# Variants of a minibinder against RsmD

The target was bacterial 16S rRNA (guanine(966)-N(2))-methyltransferase RsmD.

Target sequence: MRIVSGKWRGKRITAPKNLPTRPTTDFGKEALFNILNNRYYFEDLRVLDLFSGTGNISYEFASRGTEEIVAVDMHRECVRFISKTNEELGASIQTVQSDALQWVRRNATQYDIVFADPPYEWEHYEDLAKGIIDHKLLAEGGEAIIEHSDQTDLSHLPGFTEHRRYGHVNFSFFSNPNEIEED

Starting binder sequence: SPPRRKENTPLAKLIEKIMDVLHQGAREELEAAKAAILAALKEEGPDYEDLREHLVSLLAQVNRALQ

The predicted pose of the binder on its target:
Amino acid sequence: MRIVSGKWRGKRITAPKNLPTRPTTDFGKEALFNILNNRYYFEDLRVLDLFSGTGNISYEFASRGTEEIVAVDMHRECVRFISKTNEELGASIQTVQSDALQWVRRNATQYDIVFADPPYEWEHYEDLAKGIIDHKLLAEGGEAIIEHSDQTDLSHLPGFTEHRRYGHVNFSFFSNPNEIEED
Amino acid sequence: SPPRRKENTPLAKLIEKIMDVLHQGAREELEAAKAAILAALKEEGPDYEDLREHLVSLLAQVNRALQ
Repeated sequence: MRIVSGKWRGKRITAPKNLPTRPTTDFGKEALFNILNNRYYFEDLRVLDLFSGTGNISYEFASRGTEEIVAVDMHRECVRFISKTNEELGASIQTVQSDALQWVRRNATQYDIVFADPPYEWEHYEDLAKGIIDHKLLAEGGEAIIEHSDQTDLSHLPGFTEHRRYGHVNFSFFSNPNEIEED
Repeated sequence: SPPRRKENTPLAKLIEKIMDVLHQGAREELEAAKAAILAALKEEGPDYEDLREHLVSLLAQVNRALQ
């Protein structure tokens, strides 16, 4: 993977081949961060990266100036790799080994951005989207972004605000339901 | 308190329009987006330098959509 912008722009990070993760495309990451860069100052954000895998999204946030990042993955090998890479970068990514739905249900804090990239065949996308809202993971003005395939449709769920498709990558956006008024 | 939202600079508005067109734009809109990206790549200044790689990536995405 390659960091696109910020402090570590152009740095290559090579994950071990045996990690149980889907490779993240540069195309999808660039589209996501173009949207976010237009909306936010990265240094202001508290970020939760669910299903963090090799940490690709978390490193990009850190490179762009985000100082409060929690990276969650259920796989020990992924968490170890992110923790080691975080030390090598000198970043401040907090790593957590947990099932994502369990972590959401045990929520004790709020985030400005919640990002999730579950496996495309994962059966619990709706539980995740509902759980983020129900367990109050989003701070005031915060957004959740869930990456999914063309076969997934989350547009009927509470808090849904928009869907964007870029190549084969889809993003569904969510806000607190009381904040979806036009003004 | 909520995070600060960025100002809608001309470049930010351009990027948002390009992202909208990539999402669900017609062929004519994609051609216009391509022309706008090429024009933006000729601009100078710190905002344009910071976003040059992203503009090149957007150009590649638009070209793919036009195929």

All structures were predicted, and the binding outcomes were computed from their interfaces rather than measured.

## 1. L22Q and Q61R

Applied to the starting design, the first parent, L22Q and Q61R were predicted to disfavor binding. Binder L22 in helix 1 had rested against target Y166, and binder Q61 in helix 3 against target F27. The variant could not be placed reliably on the target. Added polarity beside these aromatic rings may have been costly, but neither change was tested alone.

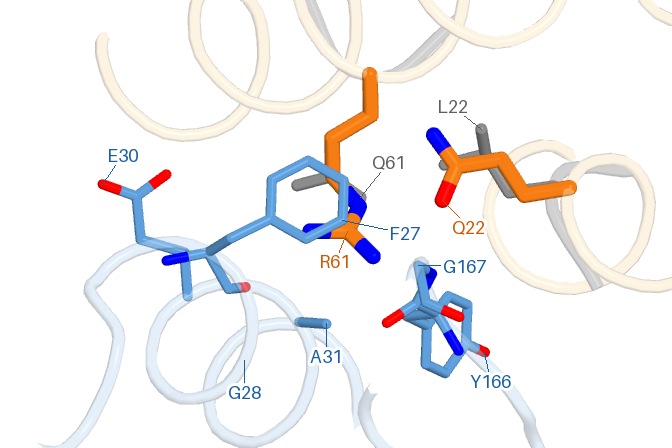
Q61R and L22Q laid onto the parent's pose, with old side chains gray, new ones orange and target residues, including F27 and Y166, blue. These views use one predicted model apiece and draw its polar contacts as dashes; only those that persist from model to model count as bonds in the text.

## 2. R5E

With R5E in place, the binder was predicted to underperform the parent by a wide margin. R5, in the binder's N-terminal loop, had leaned on target Y40, and no dependable pose emerged with glutamate. The reversed charge, the shorter side chain or both probably suited this site poorly.

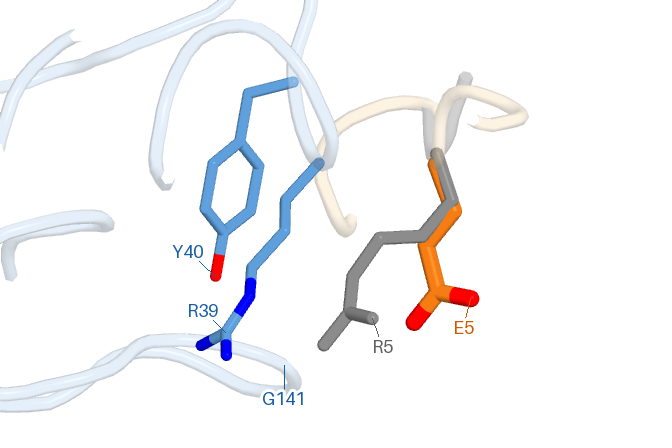
R5E beside target R39, Y40 and G141.

## 3. R5K and E16D

The changes R5K and E16D left the binder's modelled hold neither tighter nor looser. Binder K5 kept the contact with target Y40 and added a hydrogen bond to the backbone of target G141. In helix 1, binder D16 preserved the salt bridge to target R164 and gained a hydrogen bond to target N38. Conserving both charges seemed sufficient to maintain the interface. Neither change was carried forward from this variant.

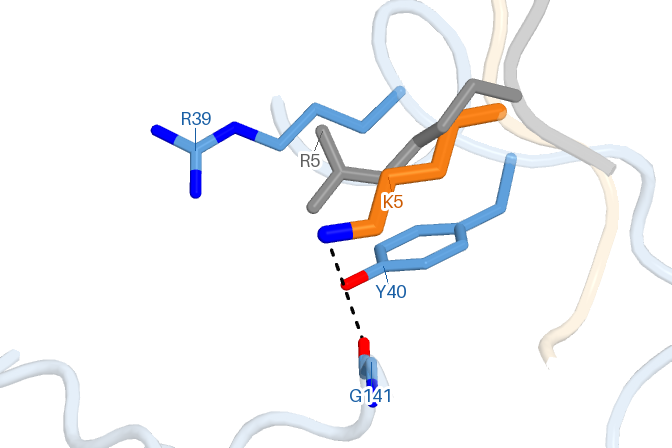
R5K with target R39, Y40 and G141.

## 4. A12Q and R64M

A12Q with R64M was computed to be unfavorable for binding. The backbone of binder A12 in helix 1 had hydrogen-bonded to target N38, while binder R64 in helix 3 had touched target F27. A larger residue at position 12 might have crowded that close approach, but the variant's placement was uncertain and either change could have been responsible.

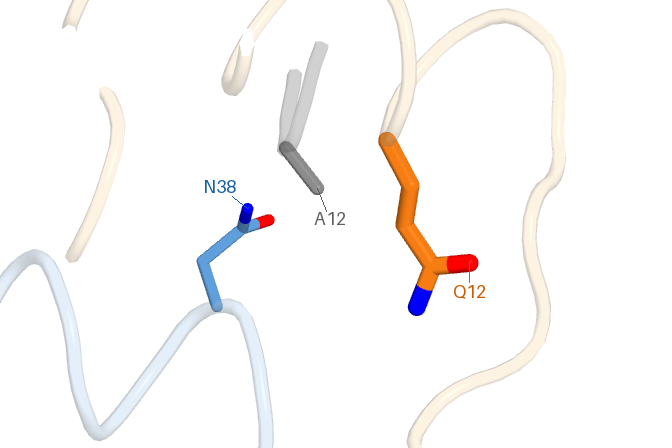
A12Q next to target N38.

## 5. R5N and M19E

Introduced into the parent, R5N and M19E strongly disfavored predicted binding, leaving no reliable pose. Binder R5 had contacted target Y40. Binder M19 in helix 1 had nestled among target A31, N34, I35 and Y166, with a backbone hydrogen bond to Y166. Burying a carboxylate in that partly nonpolar patch would be expected to cost energy, although losing the loop's arginine may also have mattered.

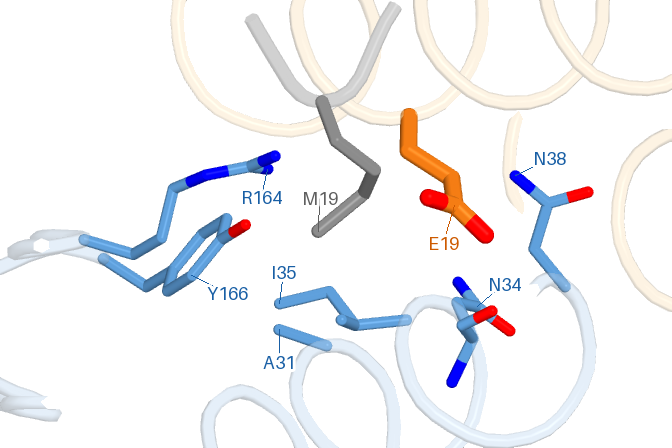
M19E among target A31, N34, I35 and Y166.

## 6. R4G and Q24N

Carrying R4G and Q24N, the binder was predicted to outbind the parent. Binder R4 had lain against target Y41 and formed a salt bridge with target D44, whereas G4 made a backbone-to-backbone hydrogen bond with Y41. In helix 1, binder Q24 had lacked a steady contact, and N24 only grazed target R165, Y166 and G167.

Nearby, binder R5 gained a hydrogen bond to the backbone of target G141, and binder P3 lost contact with target Y40 and L45. Glycine may have let the loop settle differently, though its effect was not isolated. This variant became the parent.

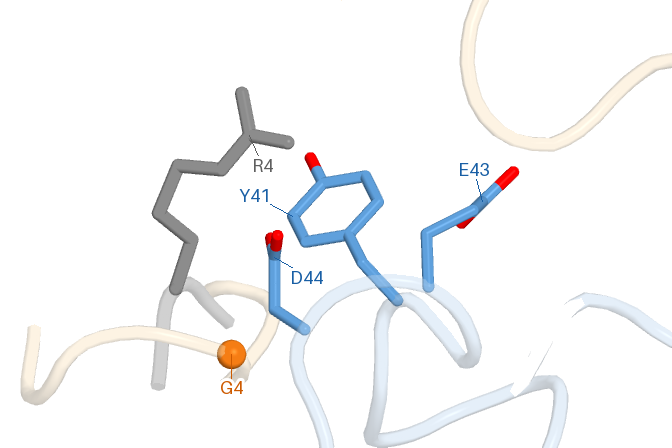
R4G near target Y41, E43 and D44.

## 7. G4L and H23F

After G4L and H23F, the computed hold on the target was about the same. Binder L4 kept the backbone bond to target Y41 and also reached target D44, L45 and D112. In helix 1, binder F23 met target F27, A31 and Y166, just as histidine had. One ring apparently stood in for the other, and the extra loop contacts brought no net gain. The parent was retained.

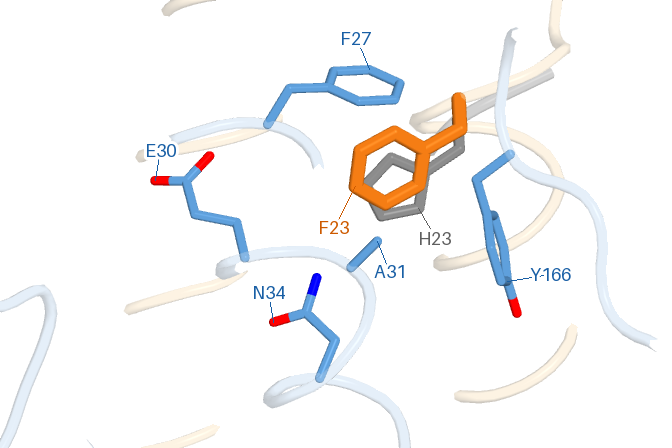
H23F with target F27, E30, A31, N34 and Y166.

## 8. M19H and D50I

M19H with D50I was highly unfavorable for predicted binding. Binder M19 had sat against target N34 and I35, and binder D50 in helix 3 had touched and hydrogen-bonded to target Y41. The variant had no trustworthy pose. A polar ring may have fitted poorly against target I35, and isoleucine could not supply aspartate's side-chain hydrogen bond, but the two costs could not be separated.

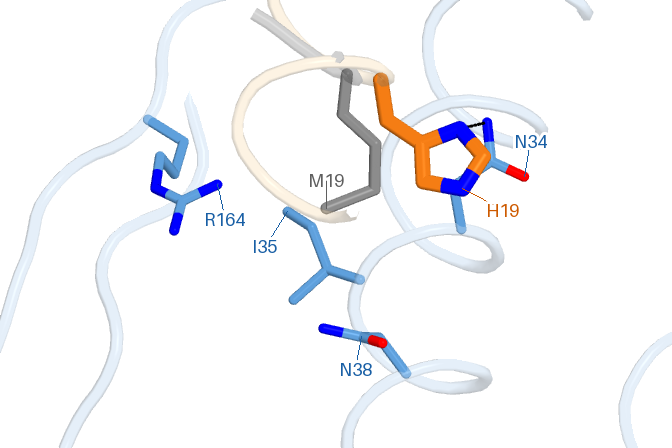
M19H beside target N34, I35, N38 and R164.

## 9. I15H and M19L

Made together in the parent, I15H and M19L were predicted to disfavor binding sharply. On neighboring turns of helix 1, binder I15 had contacted target N38, and binder M19 target N34 and I35. The new contacts could not be established. Leucine was the chemically milder change, which cast some suspicion on histidine, although leucine's shape could also have been a poor fit.

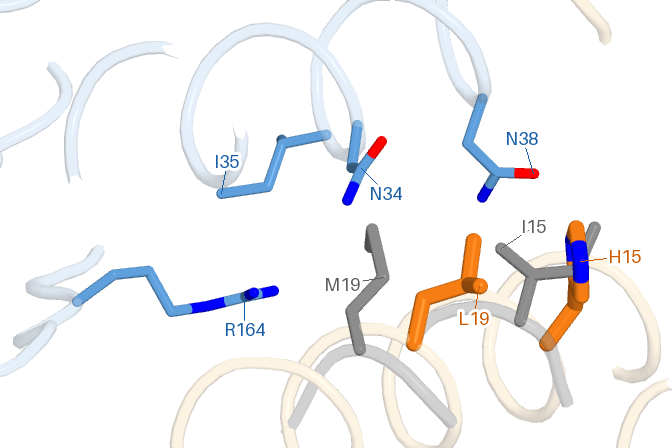
M19L and I15H with target N34, I35, N38 and R164.

## 10. E16W and D50F

With E16W and D50F, the binder was expected to fall far short of the parent. Binder E16 had formed salt bridges with target R39 and R164 and a hydrogen bond with target N38, while binder D50 had bonded to target Y41. No convincing complex was obtained. Exchanging both carboxylates for bulky rings plausibly removed polar pairings and introduced crowding.

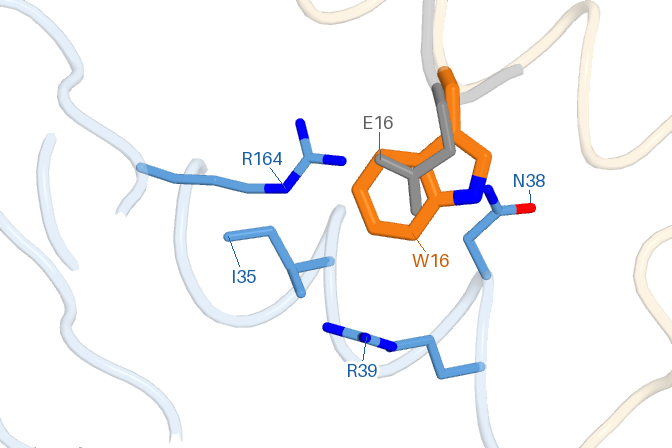
E16W near target I35, N38, R39 and R164.

## 11. R5F and L58H

The changes R5F and L58H made the modelled hold much looser. Besides touching target Y40, binder R5 had bonded to the backbone of target G141 and formed a salt bridge with target E143. Binder L58 in helix 3 had only brushed target N34. Phenylalanine could replace neither polar interaction, and histidine might have disturbed the binder's own packing. Without a reliable pose, both explanations remained open.

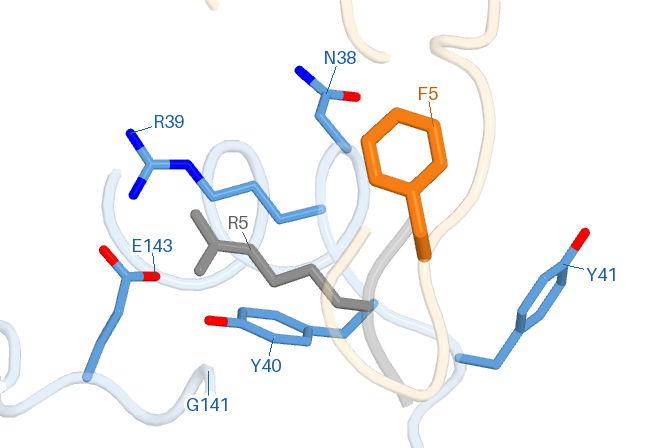
R5F amid target residues including Y40, G141 and E143.

## 12. G4N and M19Y

G4N with M19Y was computed to be very unfavorable for binding, and the variant's position on the target was unresolved. Binder G4 had paired with the backbone of target Y41, and binder M19 had contacted target N34 and I35. Because position 4 had already accommodated leucine, an oversized ring at position 19 seemed the likelier cause.

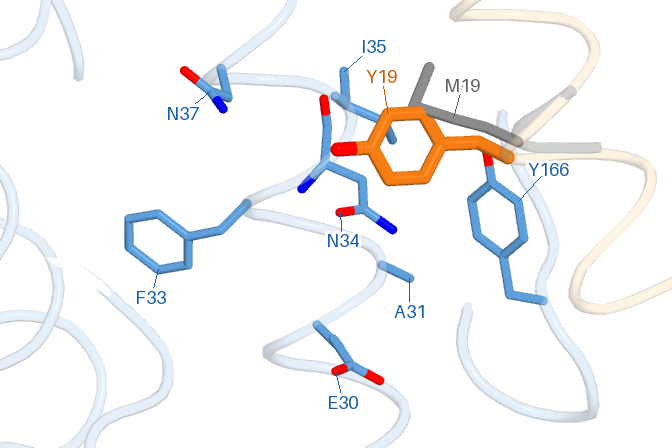
M19Y laid onto the parent's pose, near target A31, N34, I35 and Y166.

## 13. L51R

Applied to the parent, L51R strongly favored predicted binding. Binder L51 in helix 3 had scarcely reached target N37 and N38. R51 hydrogen-bonded to both the backbone and the side chain of target N38, while binder E16 lost its bond to that residue. A long hydrogen-bond donor apparently suited this polar end of the target helix much better than leucine did. This variant became the parent.

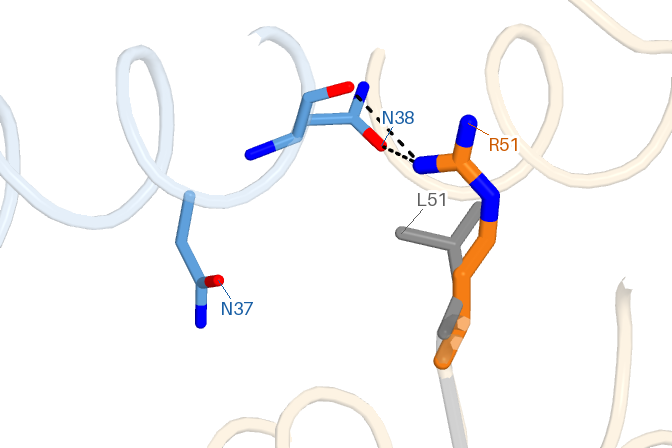
L51R beside target N37 and N38.

## 14. R5M and Q61V

With R5M and Q61V in place, the binder was predicted to underperform the parent. Binder M5 still lay against target Y40 but lost the hydrogen bonds to target Y40 and G141 and the salt bridge to target E143. Binder V61 touched target F27 and E30 but gave up glutamine's hydrogen bond to target N34. Binder R51 also lost its bond to the backbone of target N38. Nonpolar contact seemingly could not make up for these combined losses.

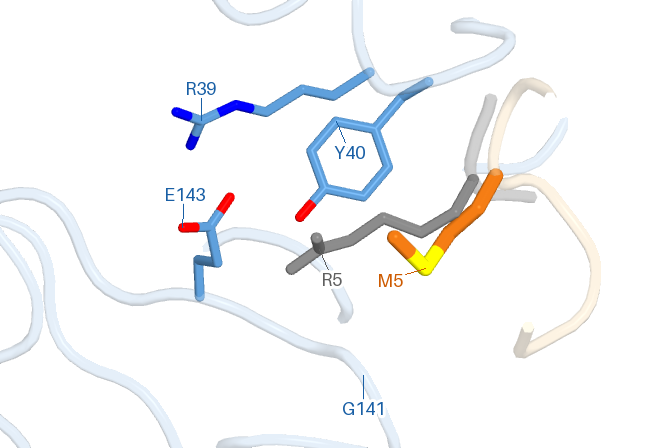
R5M with target R39, Y40, G141 and E143.

## 15. K6I and D50L

Following K6I and D50L, the computed hold was looser. In the binder's loop, I6 kept the backbone bond to target R39 and the contacts with target R39, Y40 and Y41, but lacked lysine's hydrogen bonds to target N37. Binder L50 rested on target Y41 without aspartate's hydrogen bond. Both sites stayed in contact, so the missing polar groups were a plausible cause.

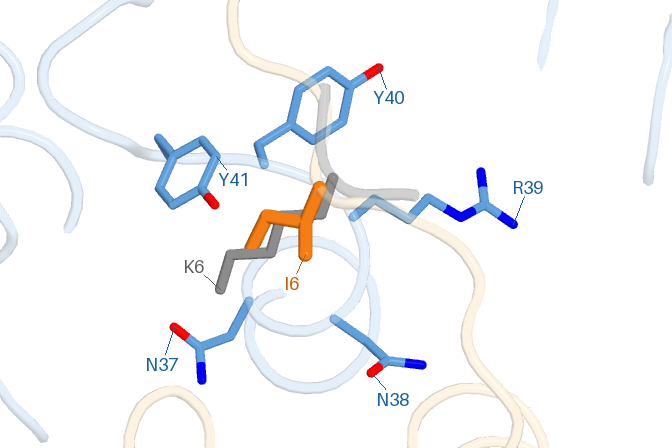
K6I along target N37, N38, R39, Y40 and Y41.

## 16. E16D and M19I

E16D with M19I was favorable for predicted binding. Binder D16 kept the salt bridge to target R164, though it lay near the like charge of target E162. Binder I19 met target N34 and I35, as methionine had. These contacts did not explain the gain. The less flexible isoleucine may have helped, since E16D had been part of a neutral pair in variant 3, but that was in a different parent. Both changes were carried forward.

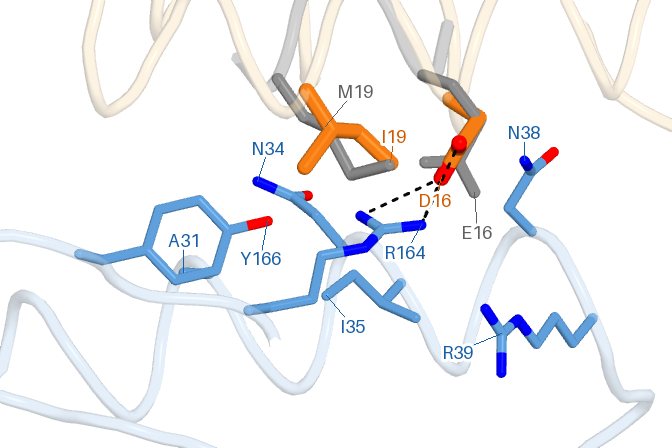
M19I and E16D among target residues including N34, I35 and R164.

## 17. H23Y and Q61M

Added to the parent, H23Y and Q61M were predicted to be binding-neutral. Binder Y23 kept histidine's contacts, including the hydrogen bond to target N34, and also reached target F27 and bonded to target E30. Binder M61 traded a hydrogen bond to target N34 for packing against target E30 and N34. Gains and losses may have offset each other, and the parent was kept.

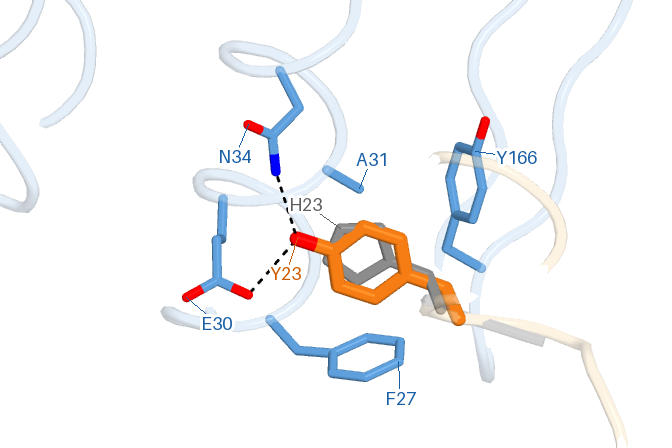
H23Y beside target F27, E30, A31, N34 and Y166.

## 18. G4D

With G4D, the binder was expected to roughly match the parent. Binder D4 retained the backbone bond to target Y41 and touched target L45, while sitting close to the negative charge of target D112. As with leucine, the main chain seemed to matter more here than the side chain. The change was not carried forward.

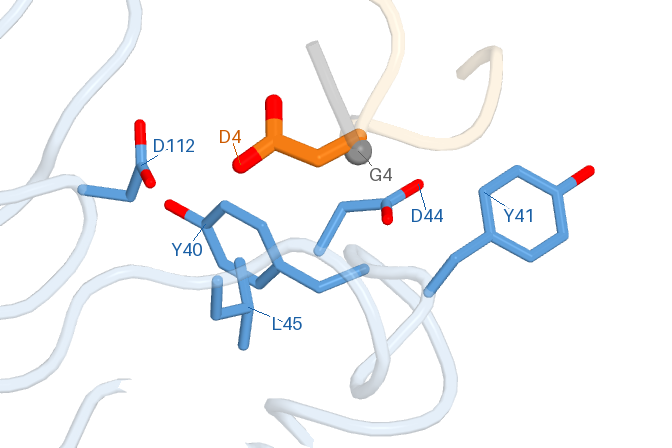
G4D near target Y40, Y41, D44, L45 and D112.

## The best design and what the target wants

Variant 16 ranked highest, with predicted binding far better than that of the start and a confidently modelled interface. It carried R4G, E16D, M19I, Q24N and L51R.

Final binder sequence: SPPGRKENTPLAKLIDKIIDVLHNGAREELEAAKAAILAALKEEGPDYEDRREHLVSLLAQVNRALQ

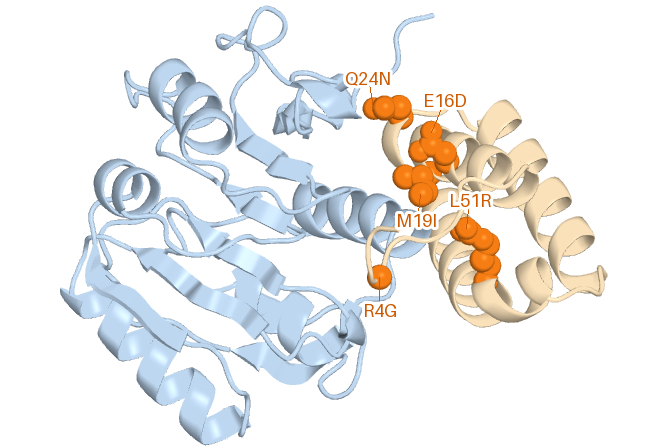
The whole final complex, with the target pale blue, the binder pale orange and side chains that differ from the start as orange spheres.

The predictions favored a binder that surrounded target N34 through Y41 with hydrogen bonds and compact packing. The clearest single gain came from arginine at binder position 51, bonding to target N38. In the binder's loop, they favored backbone pairing from positions 4 and 6 to target Y41 and R39, a long positive side chain at 5 near target Y40, G141 and E143, and lysine at 6 reaching target N37.

Evidence elsewhere on the binder came from paired changes and was less certain. It pointed to a small residue at 12, isoleucine at 15, an acid at 16 facing target R164, isoleucine or methionine at 19 against target N34 and I35, and aspartate at 50 bonding to target Y41. Position 4 accepted glycine, leucine or aspartate, and position 23 accepted several aromatic rings.

The predictions argued most directly against a negative charge at binder position 5. Variants with uncharged residues there, charged or aromatic residues at 19, or hydrophobic replacements at 6, 16 and 50 also ranked lower, each alongside a second change.